Engineer: A histidine on a loop beside an exposed strand marks this site on the target, an SCP-like extracellular protein from Legionellales.

The target sequence is MNEYRAKRWLPPLQVSPILAREAKIHSQDMERKRIPFGHLYFGSRIKRIYAKIKNCNGGSENVAWYPPSKSPRDVVALWLTSSGHRRNILGHYNLTGVGIVRDKRGWLYYTQLFIKNKAVGHFGIK

The starting minibinder is SEEEARAEAIRLIEELAAFQRDPEVIEELRRAREFVREYGLERAYLEALRAAVEEARRFGGRVEASISFRRNPEGGPILLMSLRLRR

Predicted complex (target, then binder):
Amino acid sequence: MNEYRAKRWLPPLQVSPILAREAKIHSQDMERKRIPFGHLYFGSRIKRIYAKIKNCNGGSENVAWYPPSKSPRDVVALWLTSSGHRRNILGHYNLTGVGIVRDKRGWLYYTQLFIKNKAVGHFGIK
Amino acid sequence: SEEEARAEAIRLIEELAAFQRDPEVIEELRRAREFVREYGLERAYLEALRAAVEEARRFGGRVEASISFRRNPEGGPILLMSLRLRR
Repeated sequence: MNEYRAKRWLPPLQVSPILAREAKIHSQDMERKRIPFGHLYFGSRIKRIYAKIKNCNGGSENVAWYPPSKSPRDVVALWLTSSGHRRNILGHYNLTGVGIVRDKRGWLYYTQLFIKNKAVGHFGIK
Repeated sequence: SEEEARAEAIRLIEELAAFQRDPEVIEELRRAREFVREYGLERAYLEALRAAVEEARRFGGRVEASISFRRNPEGGPILLMSLRLRR
């Protein structure tokens, strides 16, 4: 994903363990059929992120449910053909987290969260 | 029935589009509607549409939300969804 942002002269996204944990839990919830595919409880995920990462604003989420013949790179390529997903990928965010979970039929749930906070080179906020 | 599920999916996509203001997202939802009209929609995808509308209602005009389908020769369509806070 950062390769594609670099081609657009965008700064790279930094991986946040906080966002990755939230993305993983969401993918697990969908895989376990606790919630339908989609963005249910997005507001709660954002509130938890805001509580843990200072001076955050905005937020977006991309999700995909796809067969194992597709790689994560293939999914990003599909997202880039969609106006909504592309805008999230190319948005003015600096933090991201990914969670991918495989279901019983071998299909995968891919969740990616994006957030903006005041620019900090590592985790943590000044 | 399949025809009832297709009709409900179309209504839900139209309802979701009514919450959007971005012309590109609205056009993307129109294409999703045409996909459903042409190919139908499995029941599991219908729950995703219902949940998308519920989230749009909860946020009102504060989100931009989209759904897309991509054909998959090995089975049912690949499902893509996005959501972004406007503020």

How do they meet?

Analyst: All structures and binding changes here are computed, not measured in a lab. Binder residues 78 to 85 form a strand that pairs with the target's backbone from G59 to W65 and passes that histidine, H39. Two binder helices flank it.

Engineer: Binder L85 ends that strand against target F42 and G58. Does L85→V make the binder stickier?

Analyst: No, it is predicted to be less sticky. Valine keeps those contacts and adds target G59, so the contacts don't explain the loss. Its shorter side chain may fill the space less well.

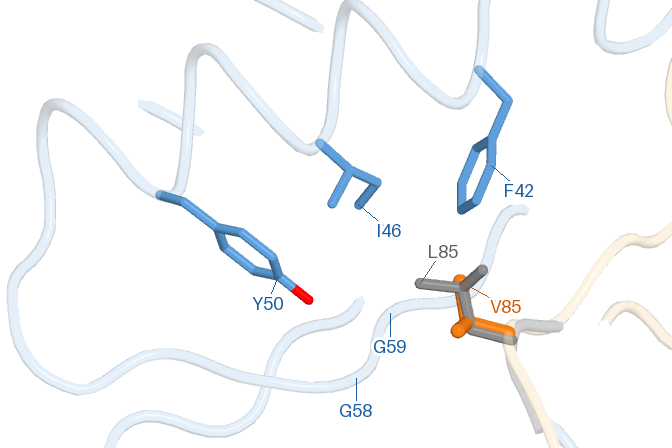
L85→V near target F42, G58 and G59, with the old side chain gray, the new one orange and target residues blue. The close-ups each come from a single predicted structure, whose polar contacts are dashed; the text goes by what most predictions agree on, which may be fewer bonds.

Engineer: Binder E28, on the second helix, hydrogen-bonds to target S82 and the S83 backbone. E28→W: keep or toss?

Analyst: Toss; predicted binding worsens sharply. The binder has no reliable placement, so new contacts can't be read. A bulky ring probably replaces those polar bonds poorly.

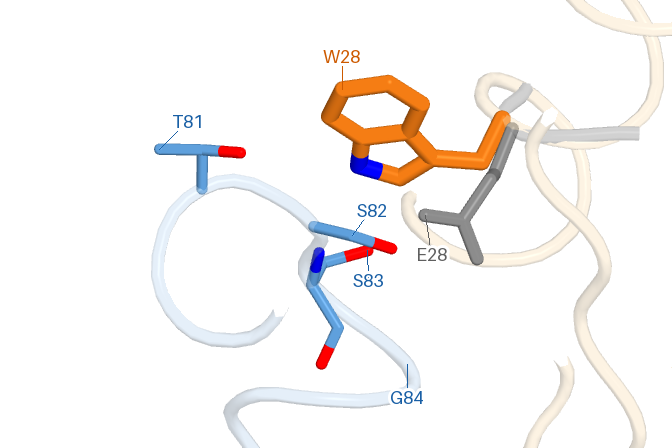
E28→W beside target T81, S82, S83 and G84.

Engineer: Binder S82 lies against target G84 and H85, its backbone bonding to H39 and H85. True or false: S82→E strengthens binding.

Analyst: False; modelled binding gets much weaker. Glutamate gains a hydrogen bond to target N88, while binder L83 loses its own. A long, charged side chain may be costly in such close quarters.

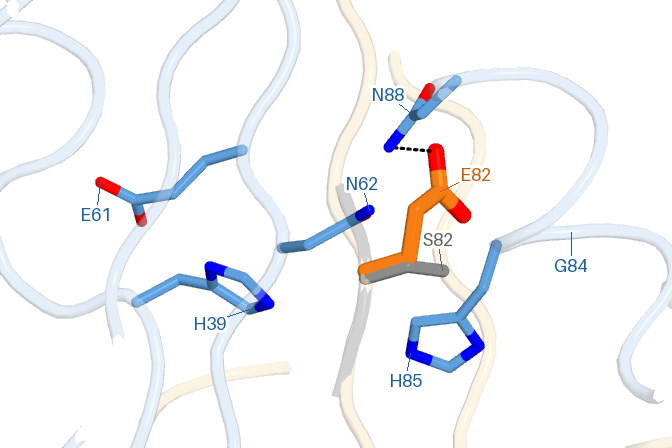
S82→E among target H39, G84, H85 and N88.

Engineer: Binder E55, on the third helix, touches target H39 and L40 and bonds to the Y41 backbone. What does E55→P do to affinity?

Analyst: Predicted affinity decreases. Proline makes no lasting contact and, lacking a backbone NH, may distort the helix.

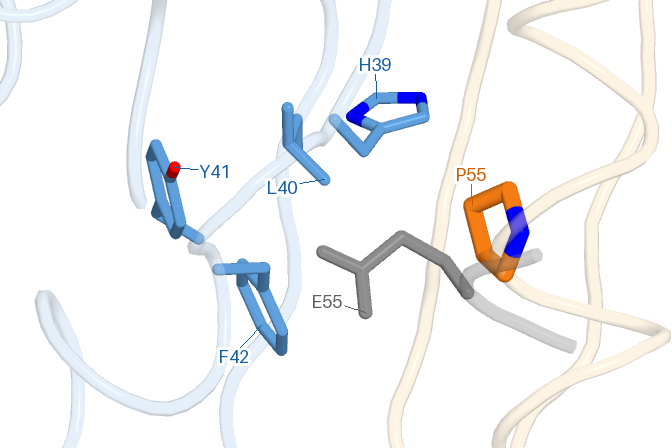
E55→P near target H39, L40, Y41 and F42.

Engineer: Binder L83 rests on target H39 and F42, with backbone bonds to E61 and N88. Does L83→I make it stickier?

Analyst: Yes, stickier in the prediction, and this becomes the baseline. Isoleucine adds contact with target E61 and a backbone bond to H39. Its branching near the backbone suits strands, which may help here.

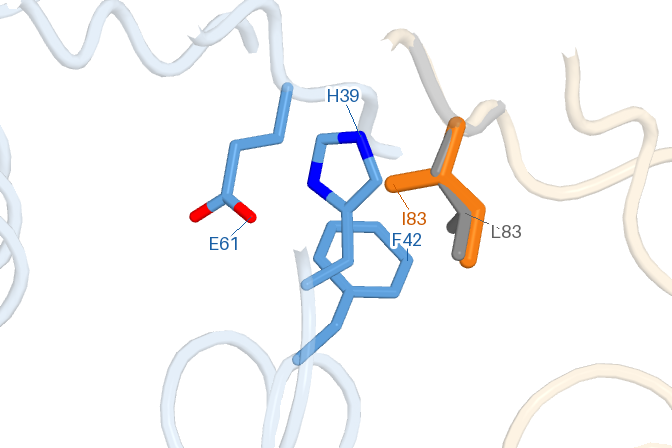
L83→I with target H39, F42 and E61.

Engineer: Binder L80 touches target A64, L78 and W79. Keep or toss L80→M?

Analyst: Keep; computed binding improves, and it joins L83→I in the baseline. Methionine trades target A64 for H85 while holding L78 and W79. Its flexible chain plausibly fits this largely hydrophobic pocket better.

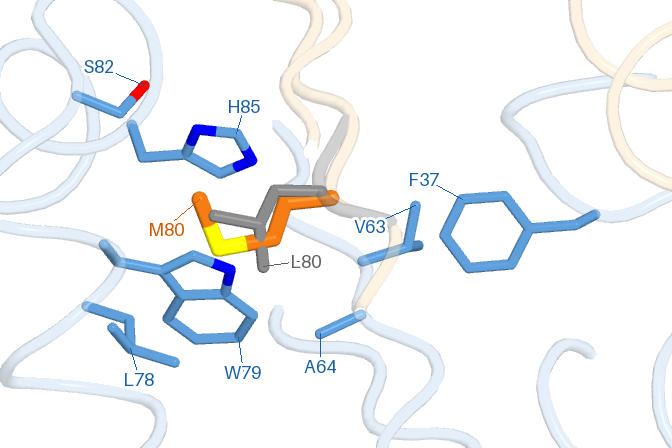
L80→M among target A64, L78, W79 and H85.

Engineer: Binder M81 lies along target F37, G38 and H39, with backbone bonds to H39, V63 and H85. True or false: M81→Y strengthens binding.

Analyst: False; predicted binding is essentially unchanged, so methionine stays. Tyrosine makes the same contacts, suggesting that the backbone matters more than the side chain here.

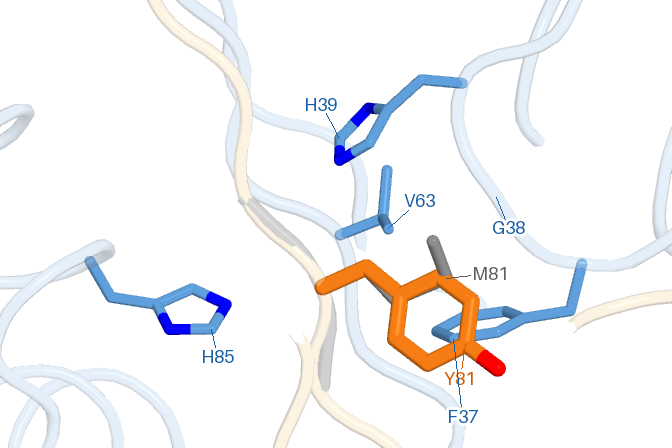
M81→Y beside target F37, G38 and H39.

Engineer: Binder E74, in a loop, hydrogen-bonds to target S69. How does E74→D affect affinity?

Analyst: It has no discernible predicted effect and isn't kept. The shorter aspartate loses the bond, which is probably worth little at this exposed edge.

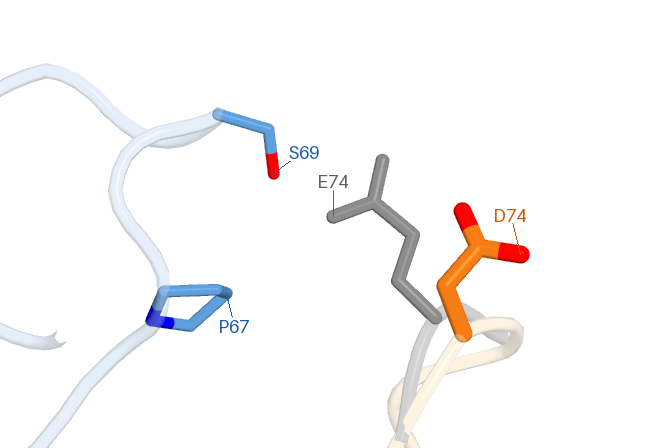
E74→D near target P67 and S69.

Engineer: Binder E28 bonds around target S82, M80 sits in its pocket, and R84 touches target S60 and R87. Does E28→A + M80→I + R84→I make it stickier?

Analyst: No, the model makes it far less sticky. A28 only grazes target S83, I80 loses H85, and I84 exchanges R87 for N88. The lost polar bonds may matter, but no single mutation can be blamed.

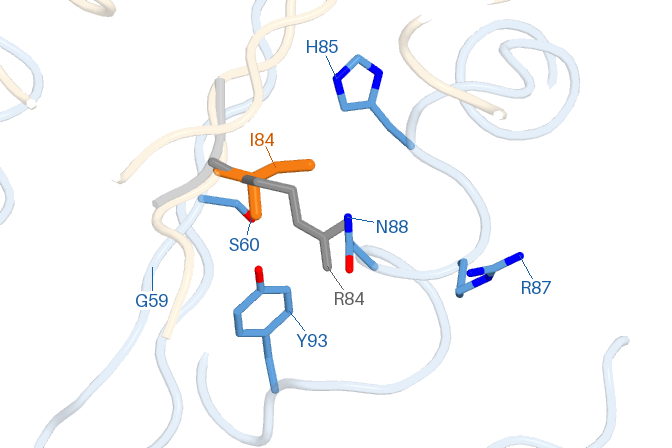
R84→I near target S60, R87 and N88.

Engineer: Back to binder L85, against target F42 and G58. L85→I: keep or toss?

Analyst: Either; predicted binding is unaffected, and leucine stays. Isoleucine adds target I46 and G59. Since it branches like valine, the earlier loss more likely reflects size than branching.

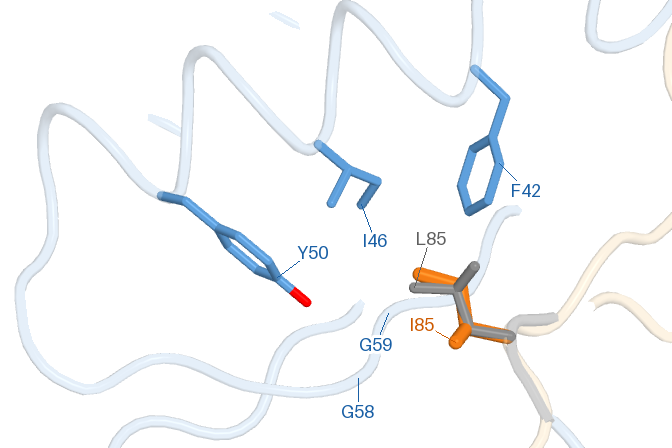
L85→I among target F42, I46, G58 and G59.

Engineer: Binder F59 meets target F42, N72 meets W107, and M81 lines F37 to H39. True or false: F59→L + N72→V + M81→H strengthens binding.

Analyst: False; modelled binding hardly changes, and the baseline stands. L59 nearly lets go of target F42, V72 adds P67, and H81 loses G38 but gains a hydrogen bond to H39. Gains and losses may cancel.

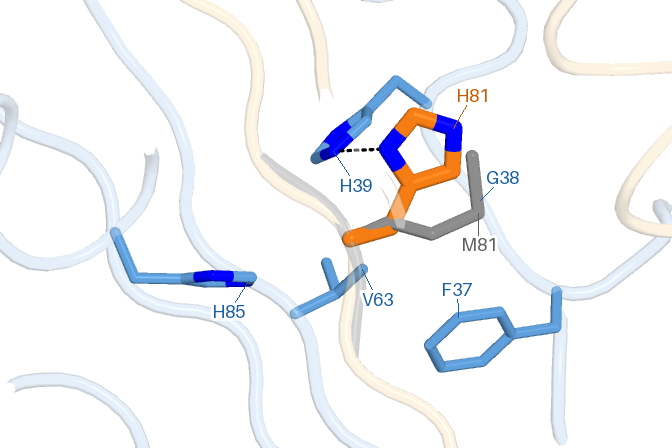
M81→H beside target F37, G38 and H39.

Engineer: Binder E47 brushes target P36, M81 still lines F37 to H39, and I83 touches H39, F42 and E61. Evaluate E47→F + M81→Q + I83→L.

Analyst: Predicted affinity increases, and all three enter the baseline. F47 still only skims target P36, Q81 drops G38, and L83 loses some E61 contact but keeps its backbone bonds. Binder E24 also loses its salt bridge to target R87. These contacts don't explain the gain, and it can't be assigned to one mutation. Isoleucine at 83 is evidently not essential.

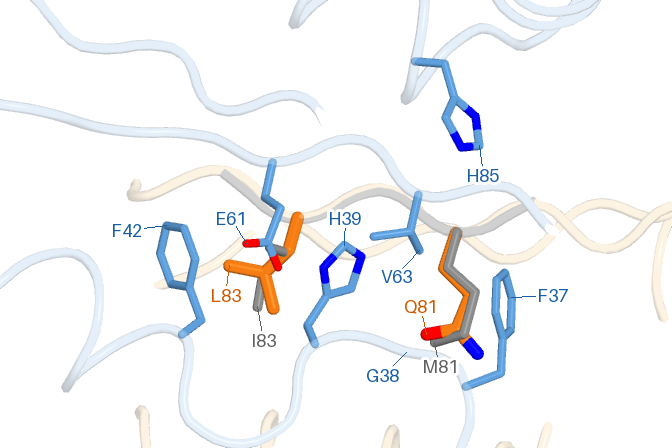
M81→Q + I83→L near target F37, H39, F42 and E61.

Engineer: Binder E74 now grazes target S69. Binder I78 touches target Y66, P67, K70 and L78, and binder L79 covers F37 and W65. Does E74→K + I78→V + L79→A make it stickier?

Analyst: No, it is expected to be less sticky. K74 holds no steady contact, V78 loses target K70 and L78, and A79 loses the packing against W65. Reduced hydrophobic cover is a plausible cause, though the mutations aren't separated.

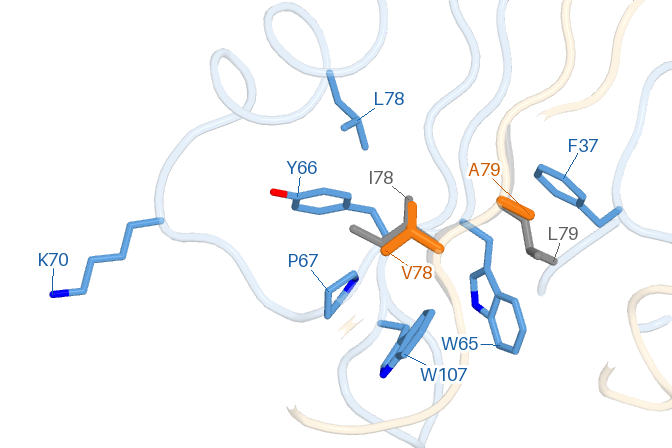
I78→V + L79→A near target F37, W65, Y66, K70 and L78.

Engineer: Binder L83 again sits against target H39 and F42. Keep or toss L83→M?

Analyst: Either; computed binding is unaffected, so leucine remains. Methionine repeats its contacts, suggesting that several similarly sized hydrophobic residues fit.

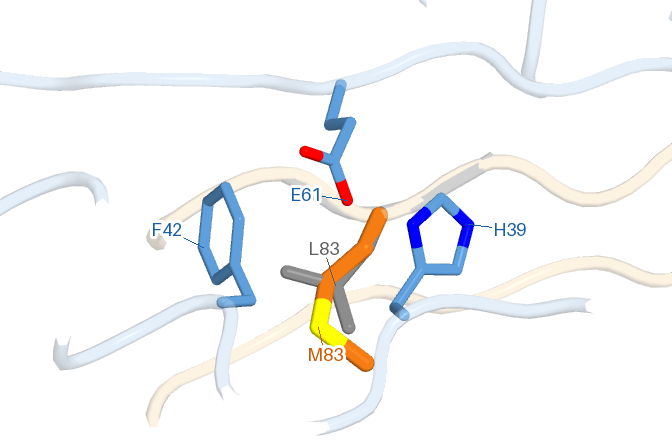
L83→M with target H39, F42 and E61.

Engineer: Binder E55 touches target L40 and bonds to the Y41 backbone. True or false: E55→R strengthens binding.

Analyst: False; predicted binding stays about the same, as does the baseline. Arginine gives up both contacts and leans on target H39. With charge reversal tolerated, proline's cost probably comes from disturbing the helix or losing contact altogether.

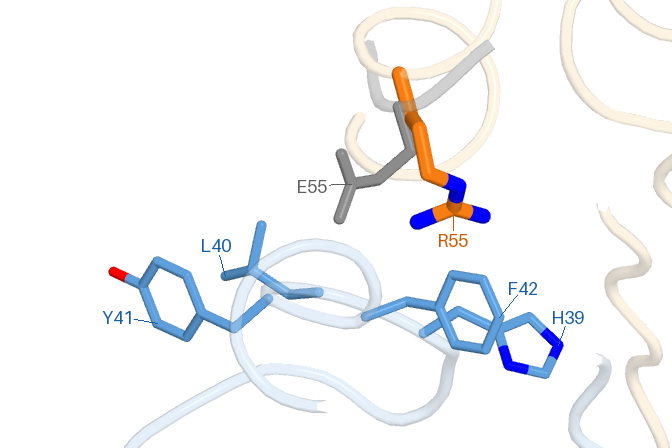
E55→R near target H39, L40 and Y41.

Engineer: Binder F59 lies against target F42. What is the effect of F59→N on affinity?

Analyst: The prediction shows none to speak of, and it isn't carried forward. Asparagine loses the contact, perhaps cheaply because binder L83 and L85 also cover F42.

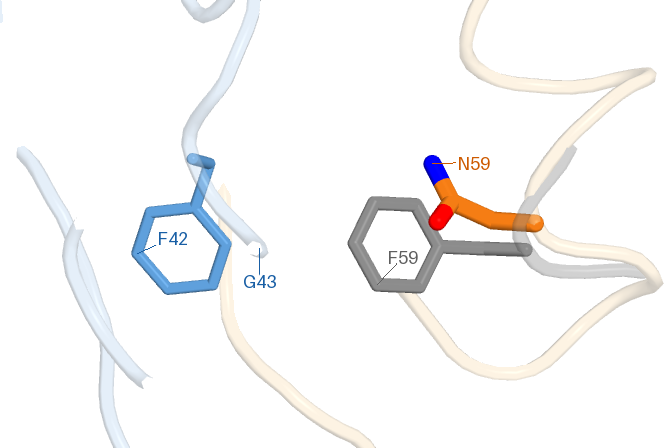
F59→N near target F42 and G43.

Engineer: Binder E24 skims target S83 and R86, E28 touches S82, and R84 meets S60 and the like-charged R87. Does E24→F + E28→A + R84→N make it stickier?

Analyst: No, it is predicted to be much less sticky, with a placement too uncertain to read. The previous design that changes both E28 and R84 also falls sharply. That points toward these positions without isolating either.

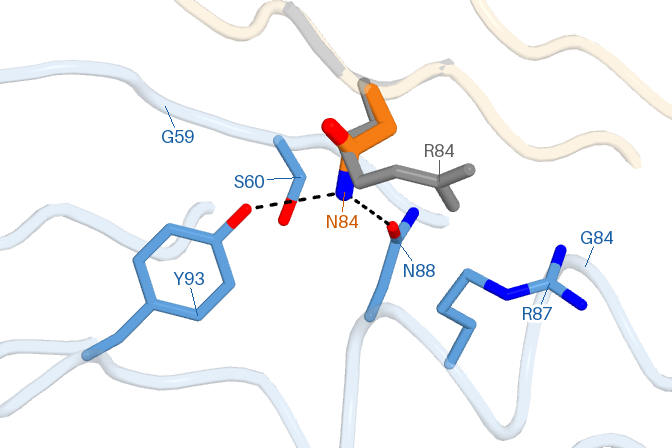
R84→N near target S60, R87 and N88.

Engineer: Binder V25 only just reaches target G84. V25→T: keep or toss?

Analyst: Either; modelled binding is unaffected, and valine stays. Threonine grazes target S83 instead, probably too marginal a contact to matter.

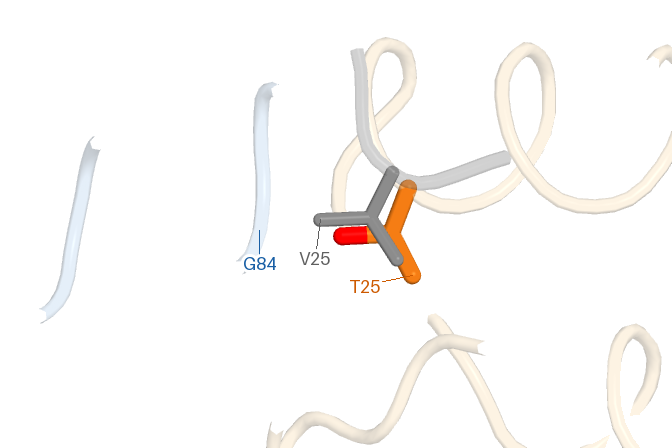
V25→T near target G84.

Engineer: Which design comes out best?

Analyst: The one carrying E47→F + L80→M + M81→Q, with leucine restored at 83. It is predicted to bind far better than the start, through a confidently modelled interface.

Its sequence is SEEEARAEAIRLIEELAAFQRDPEVIEELRRAREFVREYGLERAYLFALRAAVEEARRFGGRVEASISFRRNPEGGPILMQSLRLRR

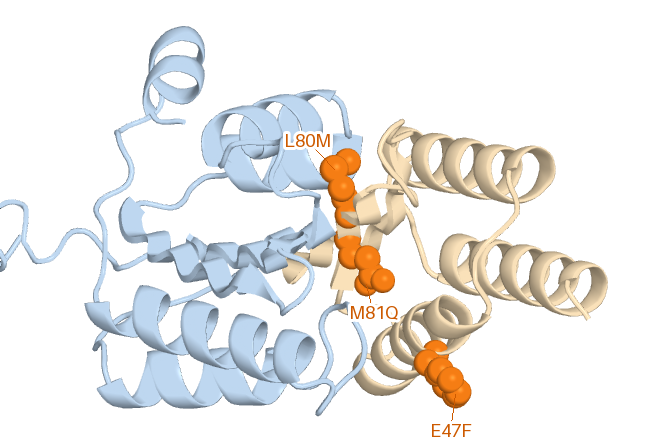
The final complex, with the target pale blue, the binder pale orange and side chains that differ from the start as orange spheres.

Engineer: So what does this target want from a binder?

Analyst: The predictions favor a strand paired with the target's G59 to W65 edge, with further backbone bonds to H39, H85 and N88. On the binder, they favor methionine at 80 against target L78, W79 and H85, a small serine at 82, and leucine-sized hydrophobic residues at 83 and 85 against target F42. Full-sized hydrophobic residues at 78 and 79 and glutamate at 28 look worth retaining, as does R84, though it is never changed alone.

Binder position 81 accepts varied side chains, and 25, 59 and 74 seem forgiving. The predictions disfavor tryptophan at 28, proline at 55, glutamate at 82 and shrinking 85 to valine.